Minibinder variants against a glutaredoxin domain-containing protein

The target was a glutaredoxin domain-containing protein from Mesangiospermae.

Target sequence: MDKVMKLASQRAVVIFSVSSCCMCYSVKSLFHELGVNPAVHELDEEPKGAEMEKALVKLLGRRPAVPAIFIGGRLVGSTDRILSLHLSGKLVPLLRDAGALWL

Starting binder sequence: SRRNVQRALQIIRKFFQILRRIINEFRGGASARRLFRFIRILNQFIRMLRLLVREHRIHSRRVDRALDRLQRETDRLEREVRAAN

Here is the predicted structure of the unmutated complex.
């Protein structure tokens, strides 16, 4: 829990991911198209990845635990939430408010 | 709105990219178990996207056709994986 929250607070956009996850790729690609360079933490490459996965399941309240997206240090959710925000035109303002986009 | 249609089409293109990655894994000899898991997840997200399009009242023949095509191509891949295993 503490490591997840520490890493999540370090950048305007933080994504917890697994390198083989197709949905994680889709979310990373969307952020890059919007001009955002998220900090990405691949759980399969983390020494405490299993502990971090358990923490993310608890924070999200469901499986799968990835992708888990934090914006402005706050958990936004996973793929479904990011896509919903984008479709409604609310994702870019949220990113701007967090300082991830400045134009 | 026109902006929401564009956003929906952008998202659908990402799902096509996911489908292409699964096709490449199939051609690269990935196990049937792995491929069916990816296909199941992709189908769940196509269903989710249809619900989101409906929820946000995105009324577009372009979006509808794109979703239908994505579903058809996903179903075709699933049949091919079953036939090979």
């Amino acid at each position: 829990m503490d490591k997840v929250m520490k890493l999540a607070s370090q950048r305007a956009v933080v994504i917890f991911s697994v390198s083989s996850c197709c949905m994680c790729y889709s979310v990373k690609s969307l952020f890059h198209e919007l001009g955002v360079n998220p900090a990405v933490h691949e759980l399969d490459e983390e020494p405490k990845g299993a502990e971090m996965e358990k923490a993310l399941v608890k924070l999200l309240g469901r499986r799968p635990a990835v992708p888990a997206i934090f914006i402005g240090g706050r958990l936004v959710g996973s793929t479904d939430r990011i896509l919903s925000l984008h479709l409604s035109g609310k994702l870019v303002p949220l990113l701007r408010d967090a300082g991830a986009l400045w134009l | 709105s026109r902006r929401n249609v564009q956003r929906a089409l952008q998202i659908i293109r990402k799902f096509f990219q996911i489908l292409r990655r699964i096709i490449n894994e199939f051609r690269g000899g990935a196990s049937a178990r792995r491929l069916f898991r990816f296909i199941r997840i992709l189908n769940q997200f196509i269903r989710m996207l249809r619900l989101l399009v409906r929820e946000h009242r995105i009324h577009s023949r372009r979006v509808d056709r794109a979703l239908d095509r994505l579903q058809r191509e996903t179903d075709r891949l699933e049949r091919e994986v079953r036939a090979a295993n």

All structures, and the effect of every mutation on binding, were inferred from computational predictions rather than measured.

1. The starting binder served as the first reference. I11F changed an isoleucine on its first helix that rested against target L83, H86 and L87. In the prediction, I11F pushed binding downward. The variant could not be placed on the target with confidence, so its contacts were unknown, but a rigid aromatic ring may have been too bulky for this largely nonpolar patch.

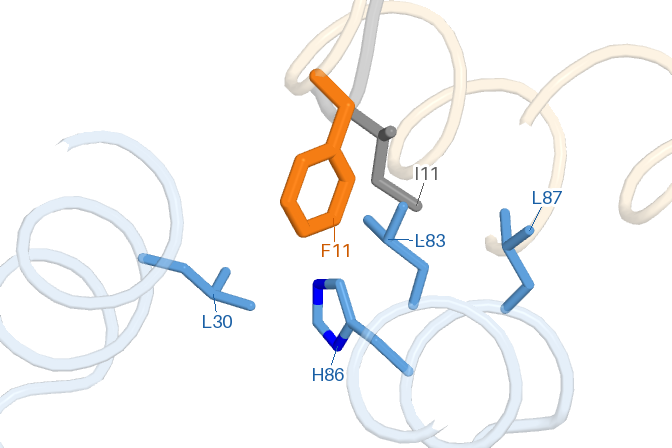
I11F, with the old side chain in gray, the new one in orange, and target L30, L83, H86 and L87 in blue. Only one of the repeated predictions is pictured each time, with dashes for its possible hydrogen bonds; the text counts only contacts that most of the models share.

2. I11H/F38L replaced the same isoleucine, along with a second-helix phenylalanine that only grazed target S20. The predicted interaction between the target and this variant suffered. Again no reliable bound arrangement emerged. A polar histidine was plausibly a poor partner for target L83 and L87, although this design alone could not separate the two mutations.

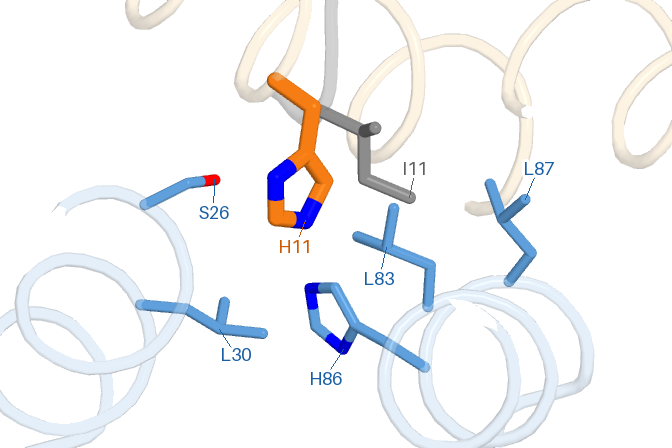
I11H, shown with target S26, L30, L83, H86 and L87.

3. L52F altered a second-helix leucine that lay against target L83, S84 and L87. The mutation was predicted to render the binder far less potent than the reference at binding the target. The placement of F52 was too uncertain to interpret. Leucine probably fitted this stretch of target helix closely, leaving little room for a broad, flat ring.

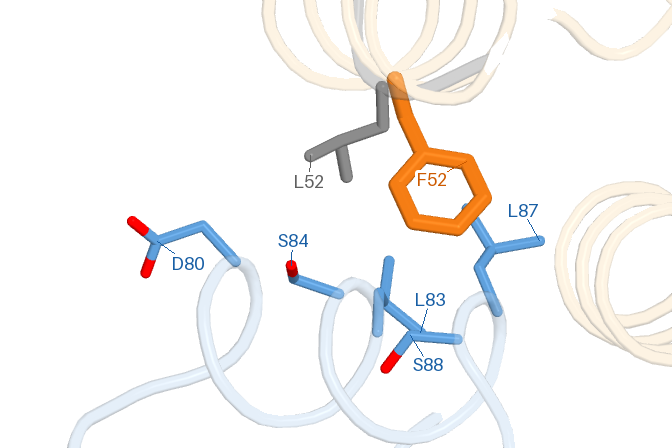
L52F, with the variant overlaid on the earlier design's pose, beside target D80, L83, S84, L87 and S88.

4. Q17F/H56Y changed both helices. Binder Q17, on the first, brushed target Y25 and S29, while binder H56, on the second, hydrogen-bonded to target S84 and touched L87 and S88. Modelled binding by this variant trailed that of the reference. There was no dependable complex to inspect. Tyrosine may have been unable to reproduce the histidine's hydrogen bond, but Q17F could also have been responsible.

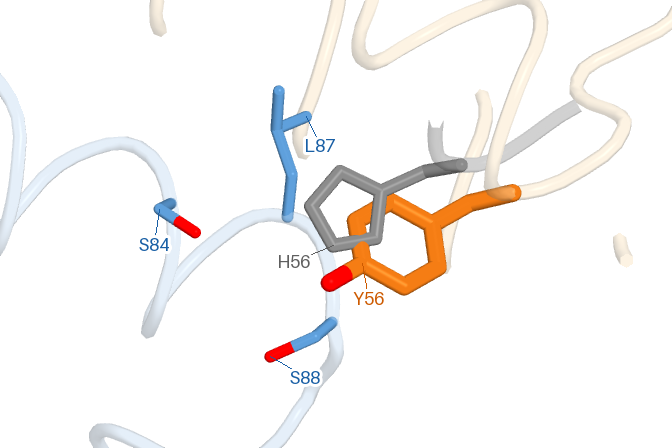
H56Y, shown with target S84, L87 and S88.

5. K14I removed a first-helix lysine that formed a salt bridge with target E33, hydrogen-bonded to S29 and leaned on S29 and L30. What K14I did to predicted binding was strengthen it greatly, and this design became the reference. The isoleucine nestled against target S26, S29, L30 and E33. Elsewhere, binder I18 gained contact with target Y25, and binder F45 with target C22. Compact nonpolar packing on this target helix was apparently worth more than the lysine's polar bonds, which must compete with water.

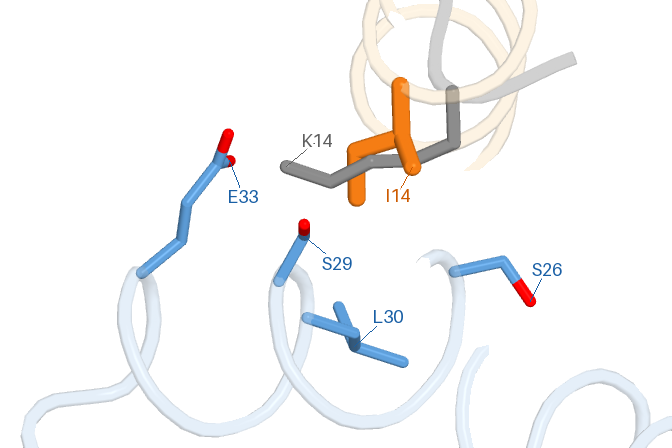
K14I, shown with target S26, S29, L30 and E33.

6. Q10F replaced a first-helix glutamine that hydrogen-bonded to target E33 and H86. Assessed against the target, the variant was predicted to bind much less strongly than the reference. The phenylalanine lay against target L30 and E33, but its ring could not supply those hydrogen bonds. Their loss, or the crowding of a large nonpolar group against the charged glutamate, could have accounted for the drop.

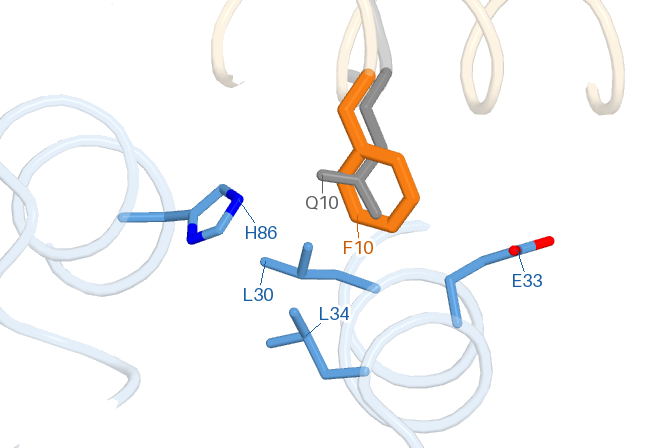
Q10F, shown with target L30, E33, L34 and H86.

7. F38L, now made alone, shortened a second-helix residue that touched target C22 in the reference. Basically, F38L moved predicted binding neither up nor down, and it was not kept. The leucine made only glancing contact with that cysteine, suggesting that the ring had contributed little. This also pointed to I11H as the likelier cause of the loss in design 2, though the background differed.

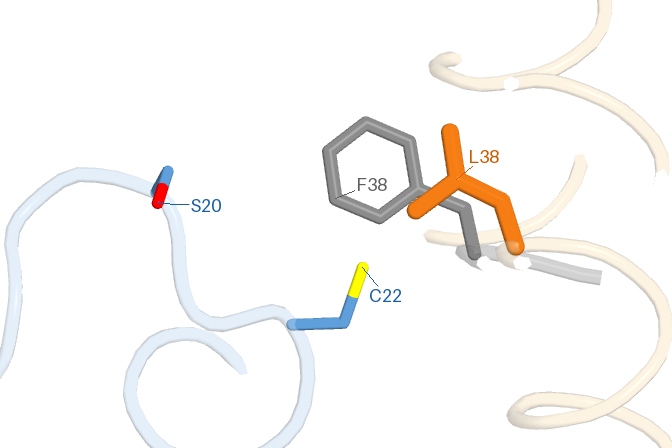
F38L, shown with target S20 and C22.

8. R21Y exchanged a first-helix arginine that lay against target Y25. The computed interaction between the target and the R21Y variant suffered. The new tyrosine found no lasting contact, and binder F45 lost touch with target C22. A flexible arginine could presumably settle against the target's ring in a way that a stiffer aromatic side chain could not.

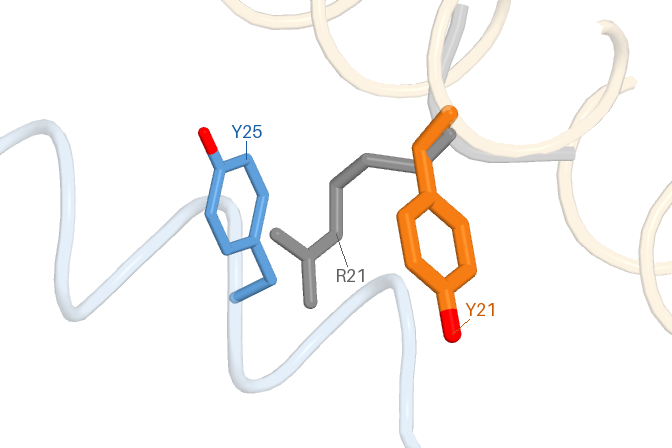
R21Y, shown with target Y25.

9. A8S/H56F changed a first-helix alanine that skimmed target L87, and the histidine that hydrogen-bonded to target S84, including its backbone, while touching L87 and S88. The pair was predicted to make the binder less potent at binding than the reference. The serine still skimmed target L87, and the phenylalanine kept the packing without the hydrogen bonds. Binder Q10 gained contact with target L30, while binder F45 lost target C22. As in design 4, a need for histidine's polar ring was plausible, but the accompanying mutation left it unproven.

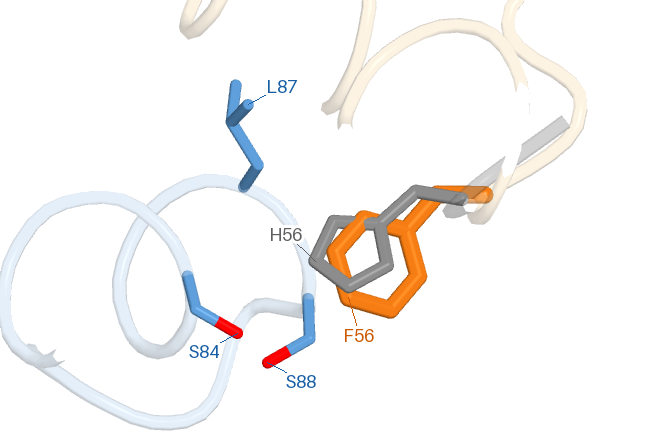
H56F, shown with target S84, L87 and S88.

10. F45L replaced a second-helix phenylalanine that pressed on target C22 and M23. Predicted binding by the F45L variant far surpassed that of the reference, and it became the new reference, carrying K14I/F45L. The leucine retained only the contact with target M23, so the contacts did not explain the gain. One possibility was that a smaller side chain let the helix seat more comfortably.

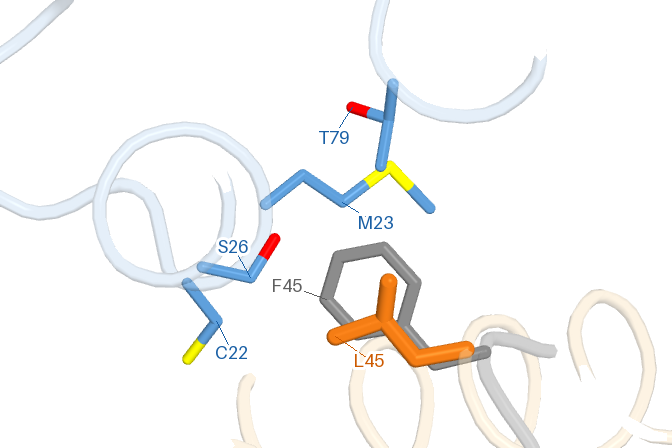
F45L, shown with target C22, M23, S26 and T79.

11. I11L swapped the first-helix isoleucine touching target L83, H86 and L87 for its isomer. What I11L did to modelled binding was leave it about as it was, and the reference stood. Leucine kept those contacts and also reached target L30. Taken with designs 1 and 2, this suggested that the site suited a medium-sized aliphatic side chain, however branched, better than a ring.

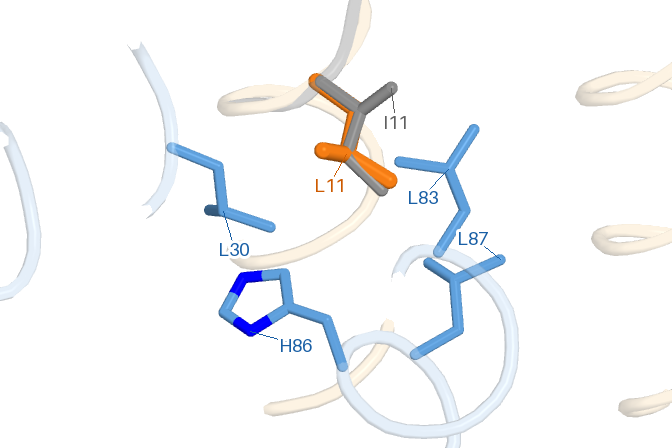
I11L, shown with target L30, L83, H86 and L87.

12. R21L put leucine in place of the first-helix arginine resting on target Y25. When its binding was computed, the variant held the target about as strongly as the reference did, and it was not carried forward. Unlike the tyrosine of design 8, leucine maintained the contact with target Y25. The position therefore seemed to depend on aliphatic packing against that ring more than on positive charge.

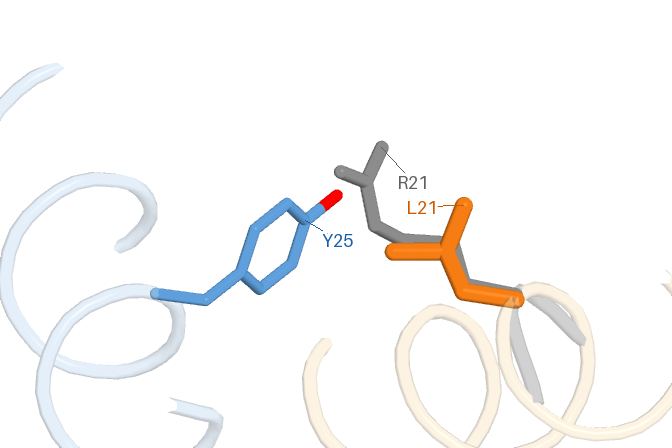
R21L, shown with target Y25.

13. R21F/M48N changed the same arginine and a second-helix methionine that lay across target T79 and D80. Together, the mutations pushed predicted binding sharply downward. Neither new residue stayed in contact with the target. Binder I11 also lost target L87, and binder H56 lost its hydrogen bond to target S84. The ring may have repeated the problem of R21Y, and asparagine may have been too short and polar to stand in for methionine, but their shares could not be separated.

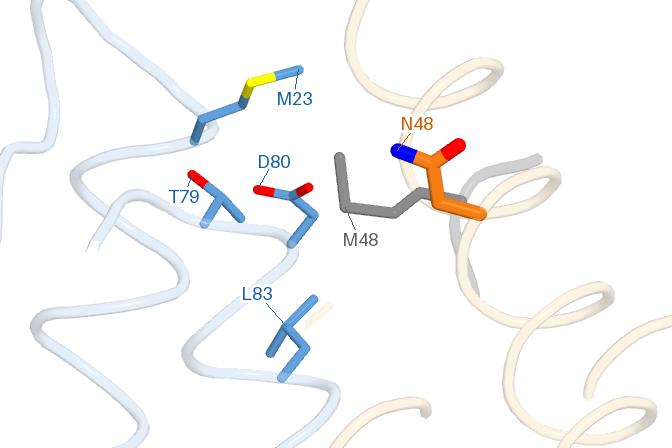
M48N, shown with target M23, T79, D80 and L83.

14. F15E/M48Q replaced a first-helix phenylalanine in light contact with target S26 and L83, together with the methionine on target T79 and D80. The modelled interaction with the target suffered badly. The glutamate only grazed target L83, while the glutamine touched target D80 and hydrogen-bonded to its backbone. Binder Q17 gained a hydrogen bond to target S29, binder I18 traded target C22 and Y25 for M23, and binder I14 lost target E33. Either mutation may have shifted the binder by putting a polar group on its nonpolar face, at a cost the new hydrogen bonds did not repay.

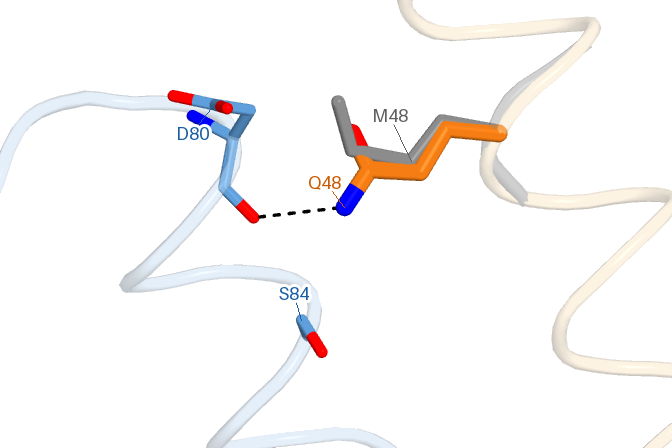
M48Q, with the old binder overlaid on the new pose, beside target D80 and S84.

15. I41F enlarged a second-helix residue that sat against target M23. The mutation was expected to leave the binder about as potent at binding as the reference, and it was not retained. The phenylalanine touched target C22 instead, while binder M48 picked up target M23. The exchange of contacts may have roughly balanced out.

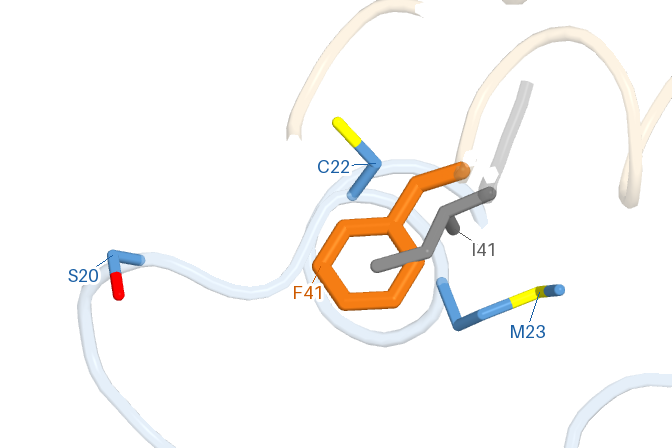
I41F, shown with target S20, C22 and M23.

16. F38K/I41Q changed second-helix neighbors that touched target C22 and M23, respectively. Predicted binding by this variant surpassed that of the reference, and both mutations were carried forward. Both new side chains lay against target C22, and the glutamine hydrogen-bonded to its backbone. Binder Q44 gained contact with target M23, and binder L45 with target C22 and S26. The hydrogen bond and added packing offered a likely explanation, although neither mutation was tested alone.

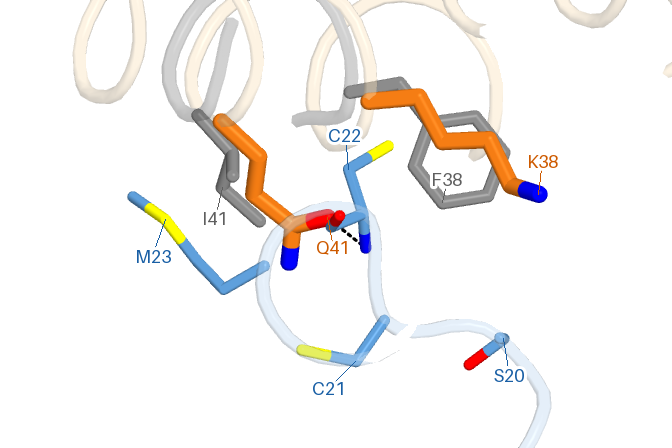
F38K/I41Q, shown with target S20, C21, C22 and M23.

17. Q10A trimmed the first-helix glutamine that hydrogen-bonded to target E33 and H86. Its predicted effect was to leave binding essentially as it was, so the reference stood. The alanine scarcely reached target E33, but binder R13 formed a salt bridge with that glutamate. Binder H56 gained contact with target S88, and binder R7 lost target G89. The glutamine's hydrogen bonds thus appeared dispensable or replaceable, making the bulky ring the likelier problem in Q10F.

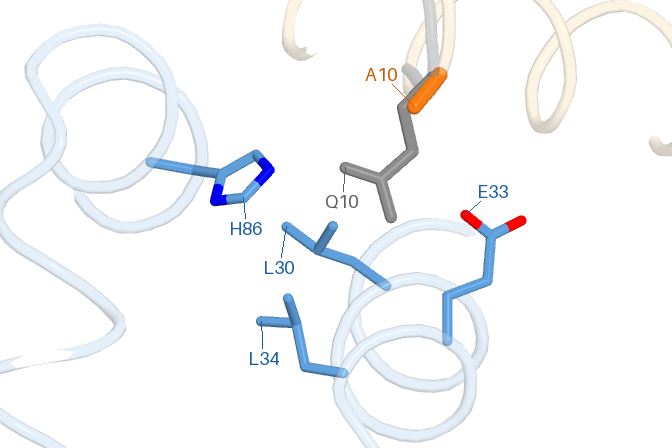
Q10A, shown with target L30, E33, L34 and H86.

The best design overall was design 16, carrying K14I/F38K/I41Q/F45L. It had a confidently modelled interface and was predicted to bind far better than the starting binder.

Final binder sequence: SRRNVQRALQIIRIFFQILRRIINEFRGGASARRLFRKIRQLNQLIRMLRLLVREHRIHSRRVDRALDRLQRETDRLEREVRAAN

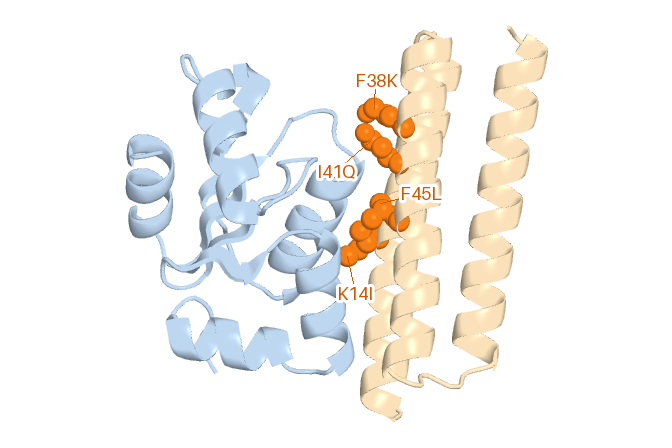
The whole final complex, with the target in pale blue, the binder in pale orange and the side chains that differ from the start as orange spheres.

The predictions favored a mostly aliphatic binding face spread over two helices. On the first, binder I11 covered target L83, H86 and L87, with leucine serving equally well. Binder position 14 strongly preferred isoleucine to lysine against target S26, S29, L30 and E33. Target Y25 accepted arginine or leucine at binder position 21. Binder R7 and I18 also lined the interface but were never varied.

On the second helix, the predictions favored leucine at position 45, against target C22, M23 and S26, and at position 52, against target L83, S84 and L87. Polar side chains suited either end of this stretch: the binder pair K38 and Q41 at target C22, and binder H56 at target S84. Keeping binder H56, M48 and F15 looked prudent, although each was changed only alongside another mutation.

The predictions mainly argued against aromatic bulk. It fared worse at binder positions 10, 11, 21, 45 and 52, and brought no advantage at 38 or 41. They also disfavored both designs that put a polar amide in place of binder M48, so a long nonpolar side chain remained the safer choice against target M23, T79 and D80.